Designing a minibinder against a Duganella SMI1/KNR4 family protein

The starting design was an 85-residue helical minibinder set against an SMI1/KNR4 family (SUKH-1) protein from Duganella sp. CF458. All structures and effects on binding described here were computed, not measured.

Target sequence: MADFGDLEQALGYLLPESFKQHYIRYNGGAPSDTQVPGDDAWEPTEVAMFYSIKHPLPGQDSTSEMLNHFQAMRAKRVIPDFFLPFAWDPGGNFFGLDLRDEGVAYYATDVFDPALSQAENYKKAQRHVARSFEHFLEILEPNPDASW

Starting design: SLEERVLEYLKDDELFEELKKYVLERFNKGDPDLENFASDKELEFHLNFVHKRVKSLKDDIEKALKFLRKLGHYPRVFLRFIKSQ

Predicted structure:
Amino acid sequence: MADFGDLEQALGYLLPESFKQHYIRYNGGAPSDTQVPGDDAWEPTEVAMFYSIKHPLPGQDSTSEMLNHFQAMRAKRVIPDFFLPFAWDPGGNFFGLDLRDEGVAYYATDVFDPALSQAENYKKAQRHVARSFEHFLEILEPNPDASW
Amino acid sequence: SLEERVLEYLKDDELFEELKKYVLERFNKGDPDLENFASDKELEFHLNFVHKRVKSLKDDIEKALKFLRKLGHYPRVFLRFIKSQ
Repeated sequence: MADFGDLEQALGYLLPESFKQHYIRYNGGAPSDTQVPGDDAWEPTEVAMFYSIKHPLPGQDSTSEMLNHFQAMRAKRVIPDFFLPFAWDPGGNFFGLDLRDEGVAYYATDVFDPALSQAENYKKAQRHVARSFEHFLEILEPNPDASW
Repeated sequence: SLEERVLEYLKDDELFEELKKYVLERFNKGDPDLENFASDKELEFHLNFVHKRVKSLKDDIEKALKFLRKLGHYPRVFLRFIKSQ
């Protein structure tokens, strides 16, 4: 069983049970359904890869592990301390868990301004995607452009 | 256009190796447009993902341009590469 204790200790937050159950069953990698649907305000987006727990993904280094990635982004002041990236889109923007309310947000790092605080950057560039990790998995759709 | 030139470099295997080398060098020098990548290995995986996607779209330029425009910081770094040629 994947050990979530190190991650929870580093975060200072408990992880939702649905999140843990997903990673027990499927420890990161490319999902089969990748499209996050859009709405009137936002174009659809894509999940390229889920970060893994404790074991790097095939062909990647240790930064593919969720804790190591989180720590790297914190050290660079890219993310606030309540945002846990669990997946990335093709451009390196993040899908993450807001640990304060367990919702899922998309954080578009393309507008990152190093002169602003982490919270200011997140506030201007985040958008709500799903009410929980379980809901996020439920809304994923096939992406016709991702098929081989 | 500049975007179409970027797509040429993303589609062709030899041109892509030139683009990839440039982007990885910018990352190692601390380019602020690449701060969202945790390591050069992660960035290379992203670049390879983008290369494979553009190749899989074949000659559907509308889909390829739409994909490129969703990449966030990539247009800035890719545009700098094109202008440096």

The binder's loop from E35 to S39 reached target K76, G92, T109, T63 and D61. Its third helix lay across the target's strands, with F45 and H46 against target W88. Binder F49, F67 and L71 surrounded target P90, while R53 and K63 formed salt bridges with target E46 and D145.

1. With E35->A and F67->Y, the variant was less likely to bind than the start, by the model. A35 kept the backbone hydrogen bond to target K76 and met target F112, but lost the salt bridge to K76. Y67 still rested on target P90. Either change could have been responsible.

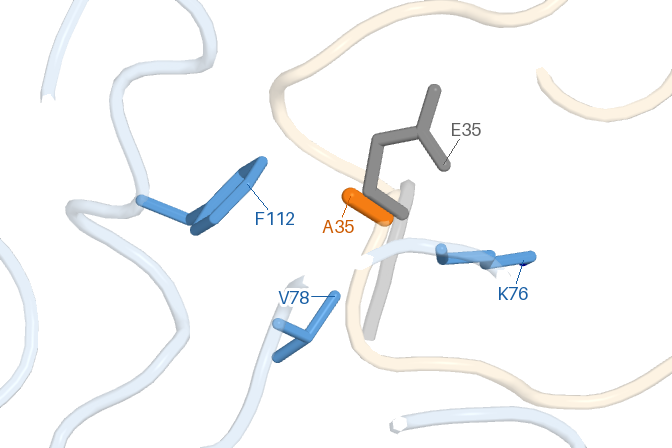
E35->A near target K76, V78 and F112, with the old side chain gray, the new one orange and target residues blue. Throughout, dashed lines are the polar contacts of just the one model drawn; the text follows the consensus of the predictions, so the two can differ.

2. S39->T, K70->R and L71->A lowered the predicted chance of binding. R70 preserved the hydrogen bond to the target's P44 backbone, but T39 lost those to target D61 and T63. Alanine was too short to cover target P90 and G91 as leucine had. Both losses plausibly contributed.

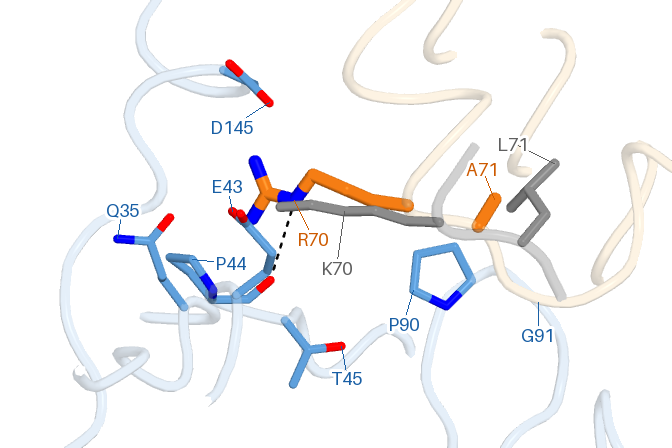
K70->R and L71->A with target E43, P44, P90 and G91.

3. Y74->F left the modelled likelihood of binding about the same. Without its hydroxyl, the ring settled against target G91, which tyrosine had only grazed. Lost polar contacts to target K76, T109 and Y51 may have offset this. The start remained the running best.

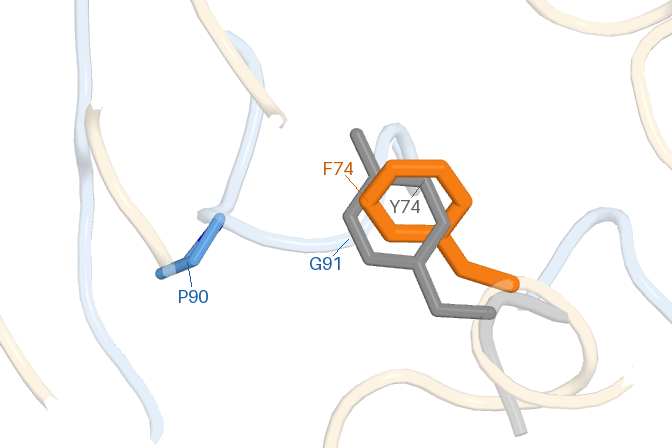
Y74->F beside target P90 and G91.

4. The variant with E35->R and H73->N was more likely to bind, by the model, and became the running best. R35 gave up the salt bridge to target K76 but kept the backbone hydrogen bond, and its long side chain lay against hydrophobic target V78 and F112. N73 stayed against target D110 without histidine's hydrogen bond. The added packing may explain the gain, though neither change was tested alone.

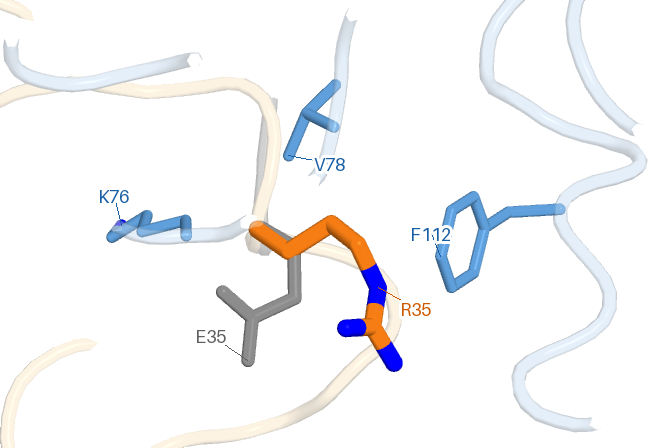
E35->R with target K76, V78 and F112.

5. N73->K made no real difference to the predicted chance of binding and was not kept. Lysine added hydrogen bonds to target D110, but these may be worth little where water competes for the same groups.

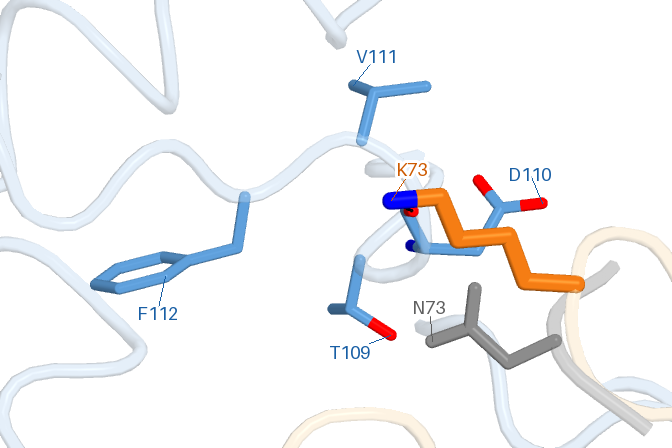
N73->K near target T109, D110, V111 and F112.

6. The model rated L57->H with F67->I less likely to bind than the running best. H57 gained a hydrogen bond to the target's D145 backbone. However, I67 lost the ring's contact with target P90, and binder L71 left target G91, suggesting that this patch had loosened.

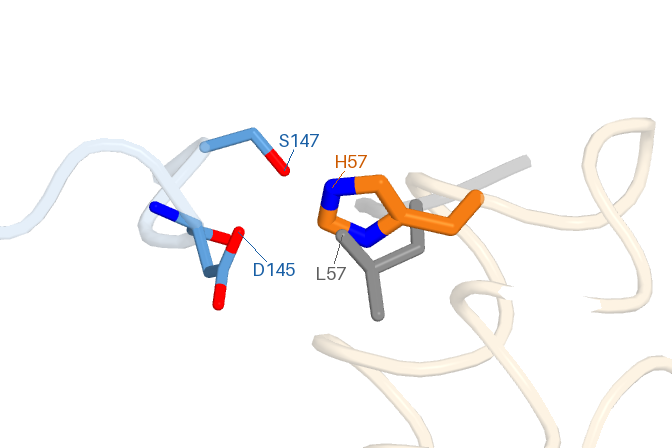
L57->H near target D145 and S147.

7. A38->Y, F45->Q and R53->P made binding far less likely in the model, which found no reliable placement for the binder. Previously, A38 had sat against target T63, F45 against target M49, Q60 and W88, and R53 against target E46 and D145. Crowding, lost hydrophobic contact and a proline within a helix were all possible causes.

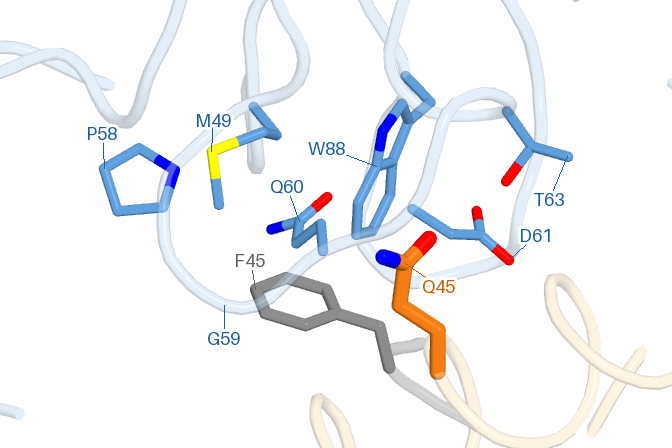
F45->Q with target M49, Q60 and W88.

8. For K52->I, R53->F and K70->F, the predicted chance of binding fell. F53 and F70 both touched target W148, while I52 made no lasting contact. The salt bridge to target E46 and hydrogen bonds to the target's D145 and P44 backbones disappeared. Aromatic packing apparently could not replace these polar links.

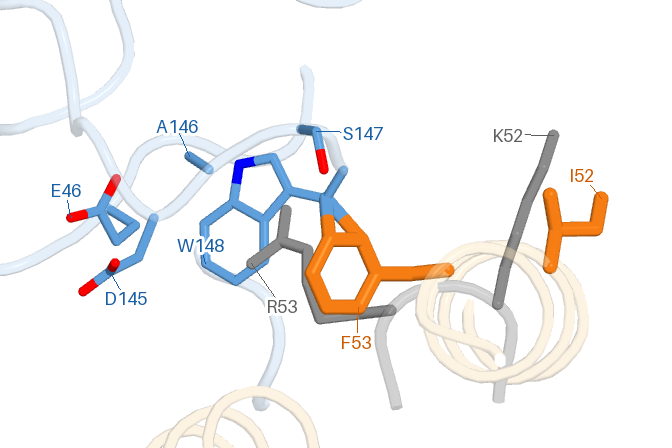
R53->F and K52->I near target E46, D145 and W148.

9. Y74->F, now on the design carrying R35 and N73, was more likely to bind by the model and became the running best. Both rings lay against target G91, so the direct contact did not explain the gain. Binder K41 and E42 gained backbone hydrogen bonds to target Q60, hinting at a small shift in seating.

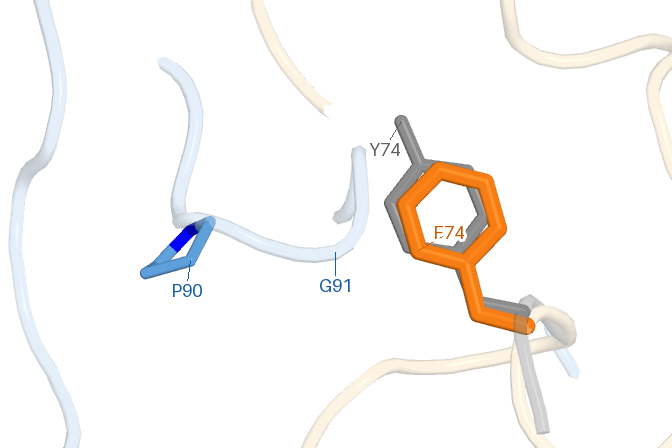
Y74->F with target P90 and G91.

10. Combining H46->R, L68->F and N73->H reduced the modelled likelihood of binding. R46 stayed on target W88 and traded hydrogen bonds to the target's D89 and P90 backbones for one to target Y51. H73 bonded to target T109 and D110, and F68 had no lasting target contact. These contacts offered no clear reason for the decline.

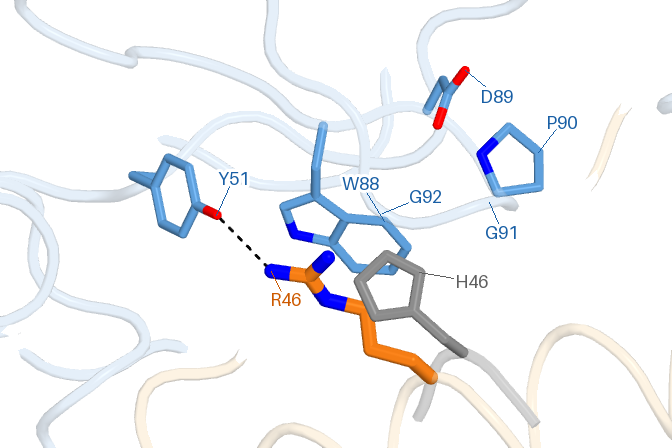
H46->R with target Y51, W88, D89 and P90.

11. With F27->Y, F74->L and S84->E, binding was about as likely as before, by the model, and the running best stood. Y27 added a hydrogen bond to target K76, while position 84 stayed clear of the target. L74 still covered target G91, suggesting that a ring was not essential there.

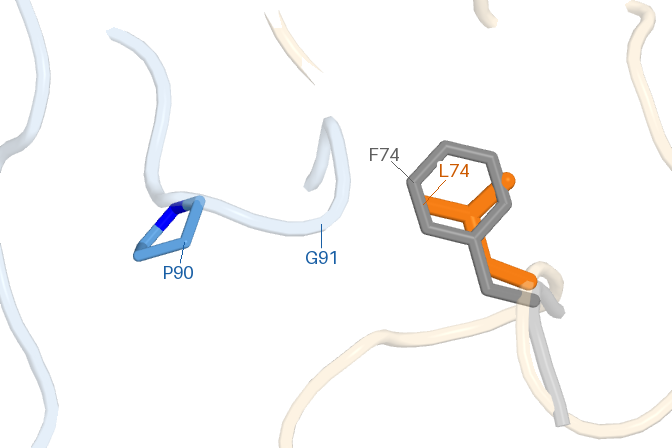
F74->L beside target P90 and G91.

12. E42->N, F45->L and N73->K gave a variant predicted to be less likely to bind. N42 lost contact with target W88 and the backbone hydrogen bond to target Q60. L45 touched both of these but no longer reached target M49. Since N73->K alone had been neutral earlier, the two helix changes were the likelier cause.

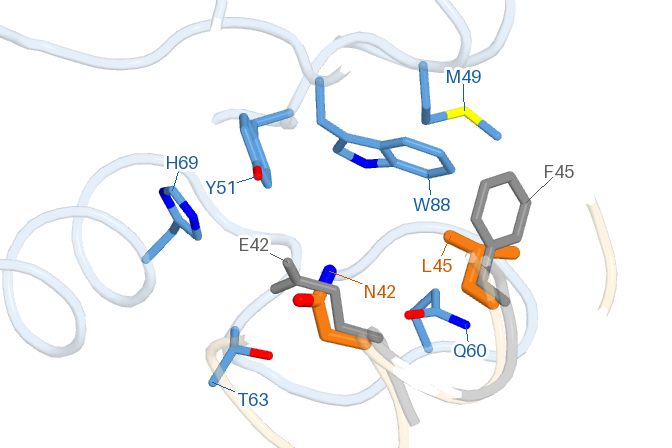
F45->L and E42->N near target M49, Q60 and W88.

13. V50->I left the model's estimate of binding essentially unchanged and was not carried forward. Both side chains only brushed target P90, so the extra carbon seemed to add nothing.

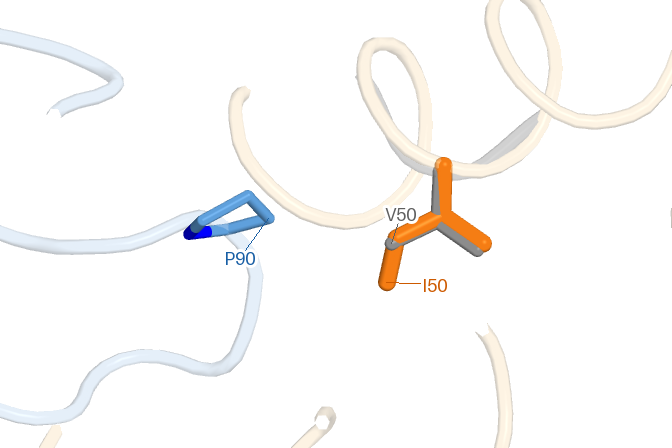
V50->I near target P90.

14. H46->K, F49->Y and S84->K raised the predicted likelihood of binding, giving a new running best. Y49 kept its contacts with target A48 and P90, added target W88 and W148, and hydrogen-bonded to target E46. K46 stayed on W88 and exchanged its bonds to the target's backbone for one to target Y51. K84 made no lasting contact. Tyrosine, pairing a ring with a polar tip, was a plausible but unisolated source of the gain.

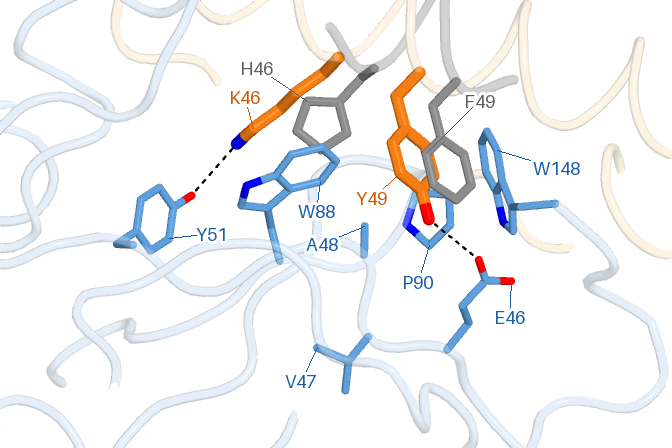
F49->Y and H46->K with target E46, A48, Y51, W88, P90 and W148.

15. After F27->Y and F45->V, the modelled chance of binding held about level, and neither change was kept. Y27 only skimmed target K76. V45 lost target M49 and W88, retaining Q60, while binder E42 regained a hydrogen bond to target Y51. The large ring at 45 thus seemed dispensable in this setting, perhaps because Y49 also covered W88.

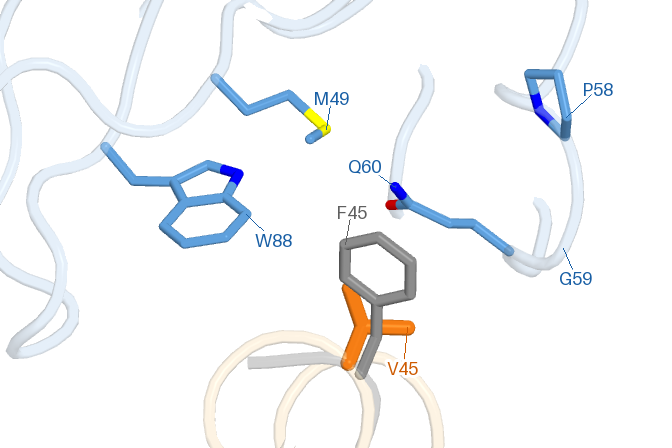
F45->V near target M49, Q60 and W88.

16. K70->F alone was less likely to bind, by the model. The ring lay against target E43 and could not make lysine's hydrogen bond to the target's P44 backbone. This acidic loop appeared to prefer a positively charged donor.

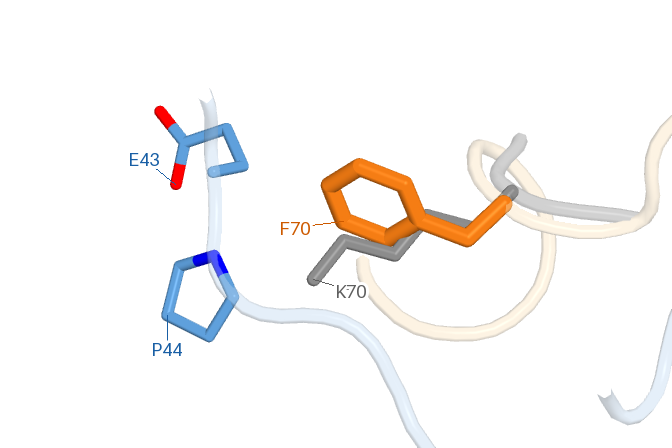
K70->F with target E43 and P44.

17. A38->V with L57->G sharply lowered the predicted chance of binding, and no dependable complex was modelled. A38 had rested against target T63, whereas L57 had scarcely reached target D145. Valine may have crowded the loop, or glycine may have destabilized the third helix.

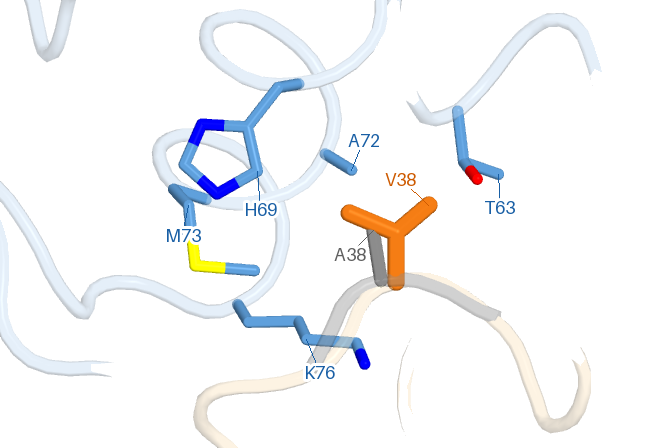
A38->V near target T63, H69, A72, M73 and K76.

The best design overall was variant 14, carrying E35->R, H46->K, F49->Y, H73->N, Y74->F and S84->K. By the model, it was far more likely to bind than the start, and its interface was predicted with confidence.

Final design: SLEERVLEYLKDDELFEELKKYVLERFNKGDPDLRNFASDKELEFKLNYVHKRVKSLKDDIEKALKFLRKLGNFPRVFLRFIKKQ

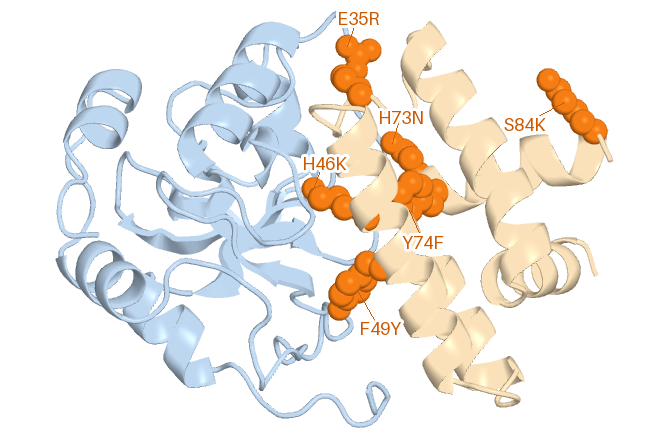
The final complex, with the target pale blue, the binder pale orange and side chains that differ from the start as orange spheres.

The predictions favored hydrophobic cover over target W88, P90 and G91. The best arrangement used tyrosine at binder position 49, also bonding to target E46, with F67, L71 and a nonpolar side chain at 74. Binder F45 added cover, although valine was tolerated in one combination. Around this patch, the favored binder residues were long and basic: R35 over target V78 and F112, K46 toward target Y51, R53 and K63 toward target E46 and D145, and K70 at the target's P44 backbone. The binder's loop was best left with a small A38 and a hydrogen-bonding S39 against target T63 and D61.

The clearest change to avoid, by the model, was phenylalanine at binder position 70. Enlarging A38, putting proline or glycine in the third helix, and replacing R53, F67 or L71 also accompanied poorer predictions, though always alongside other changes. Extra hydrogen bonds from position 73 and extra bulk at 50 brought no predicted benefit.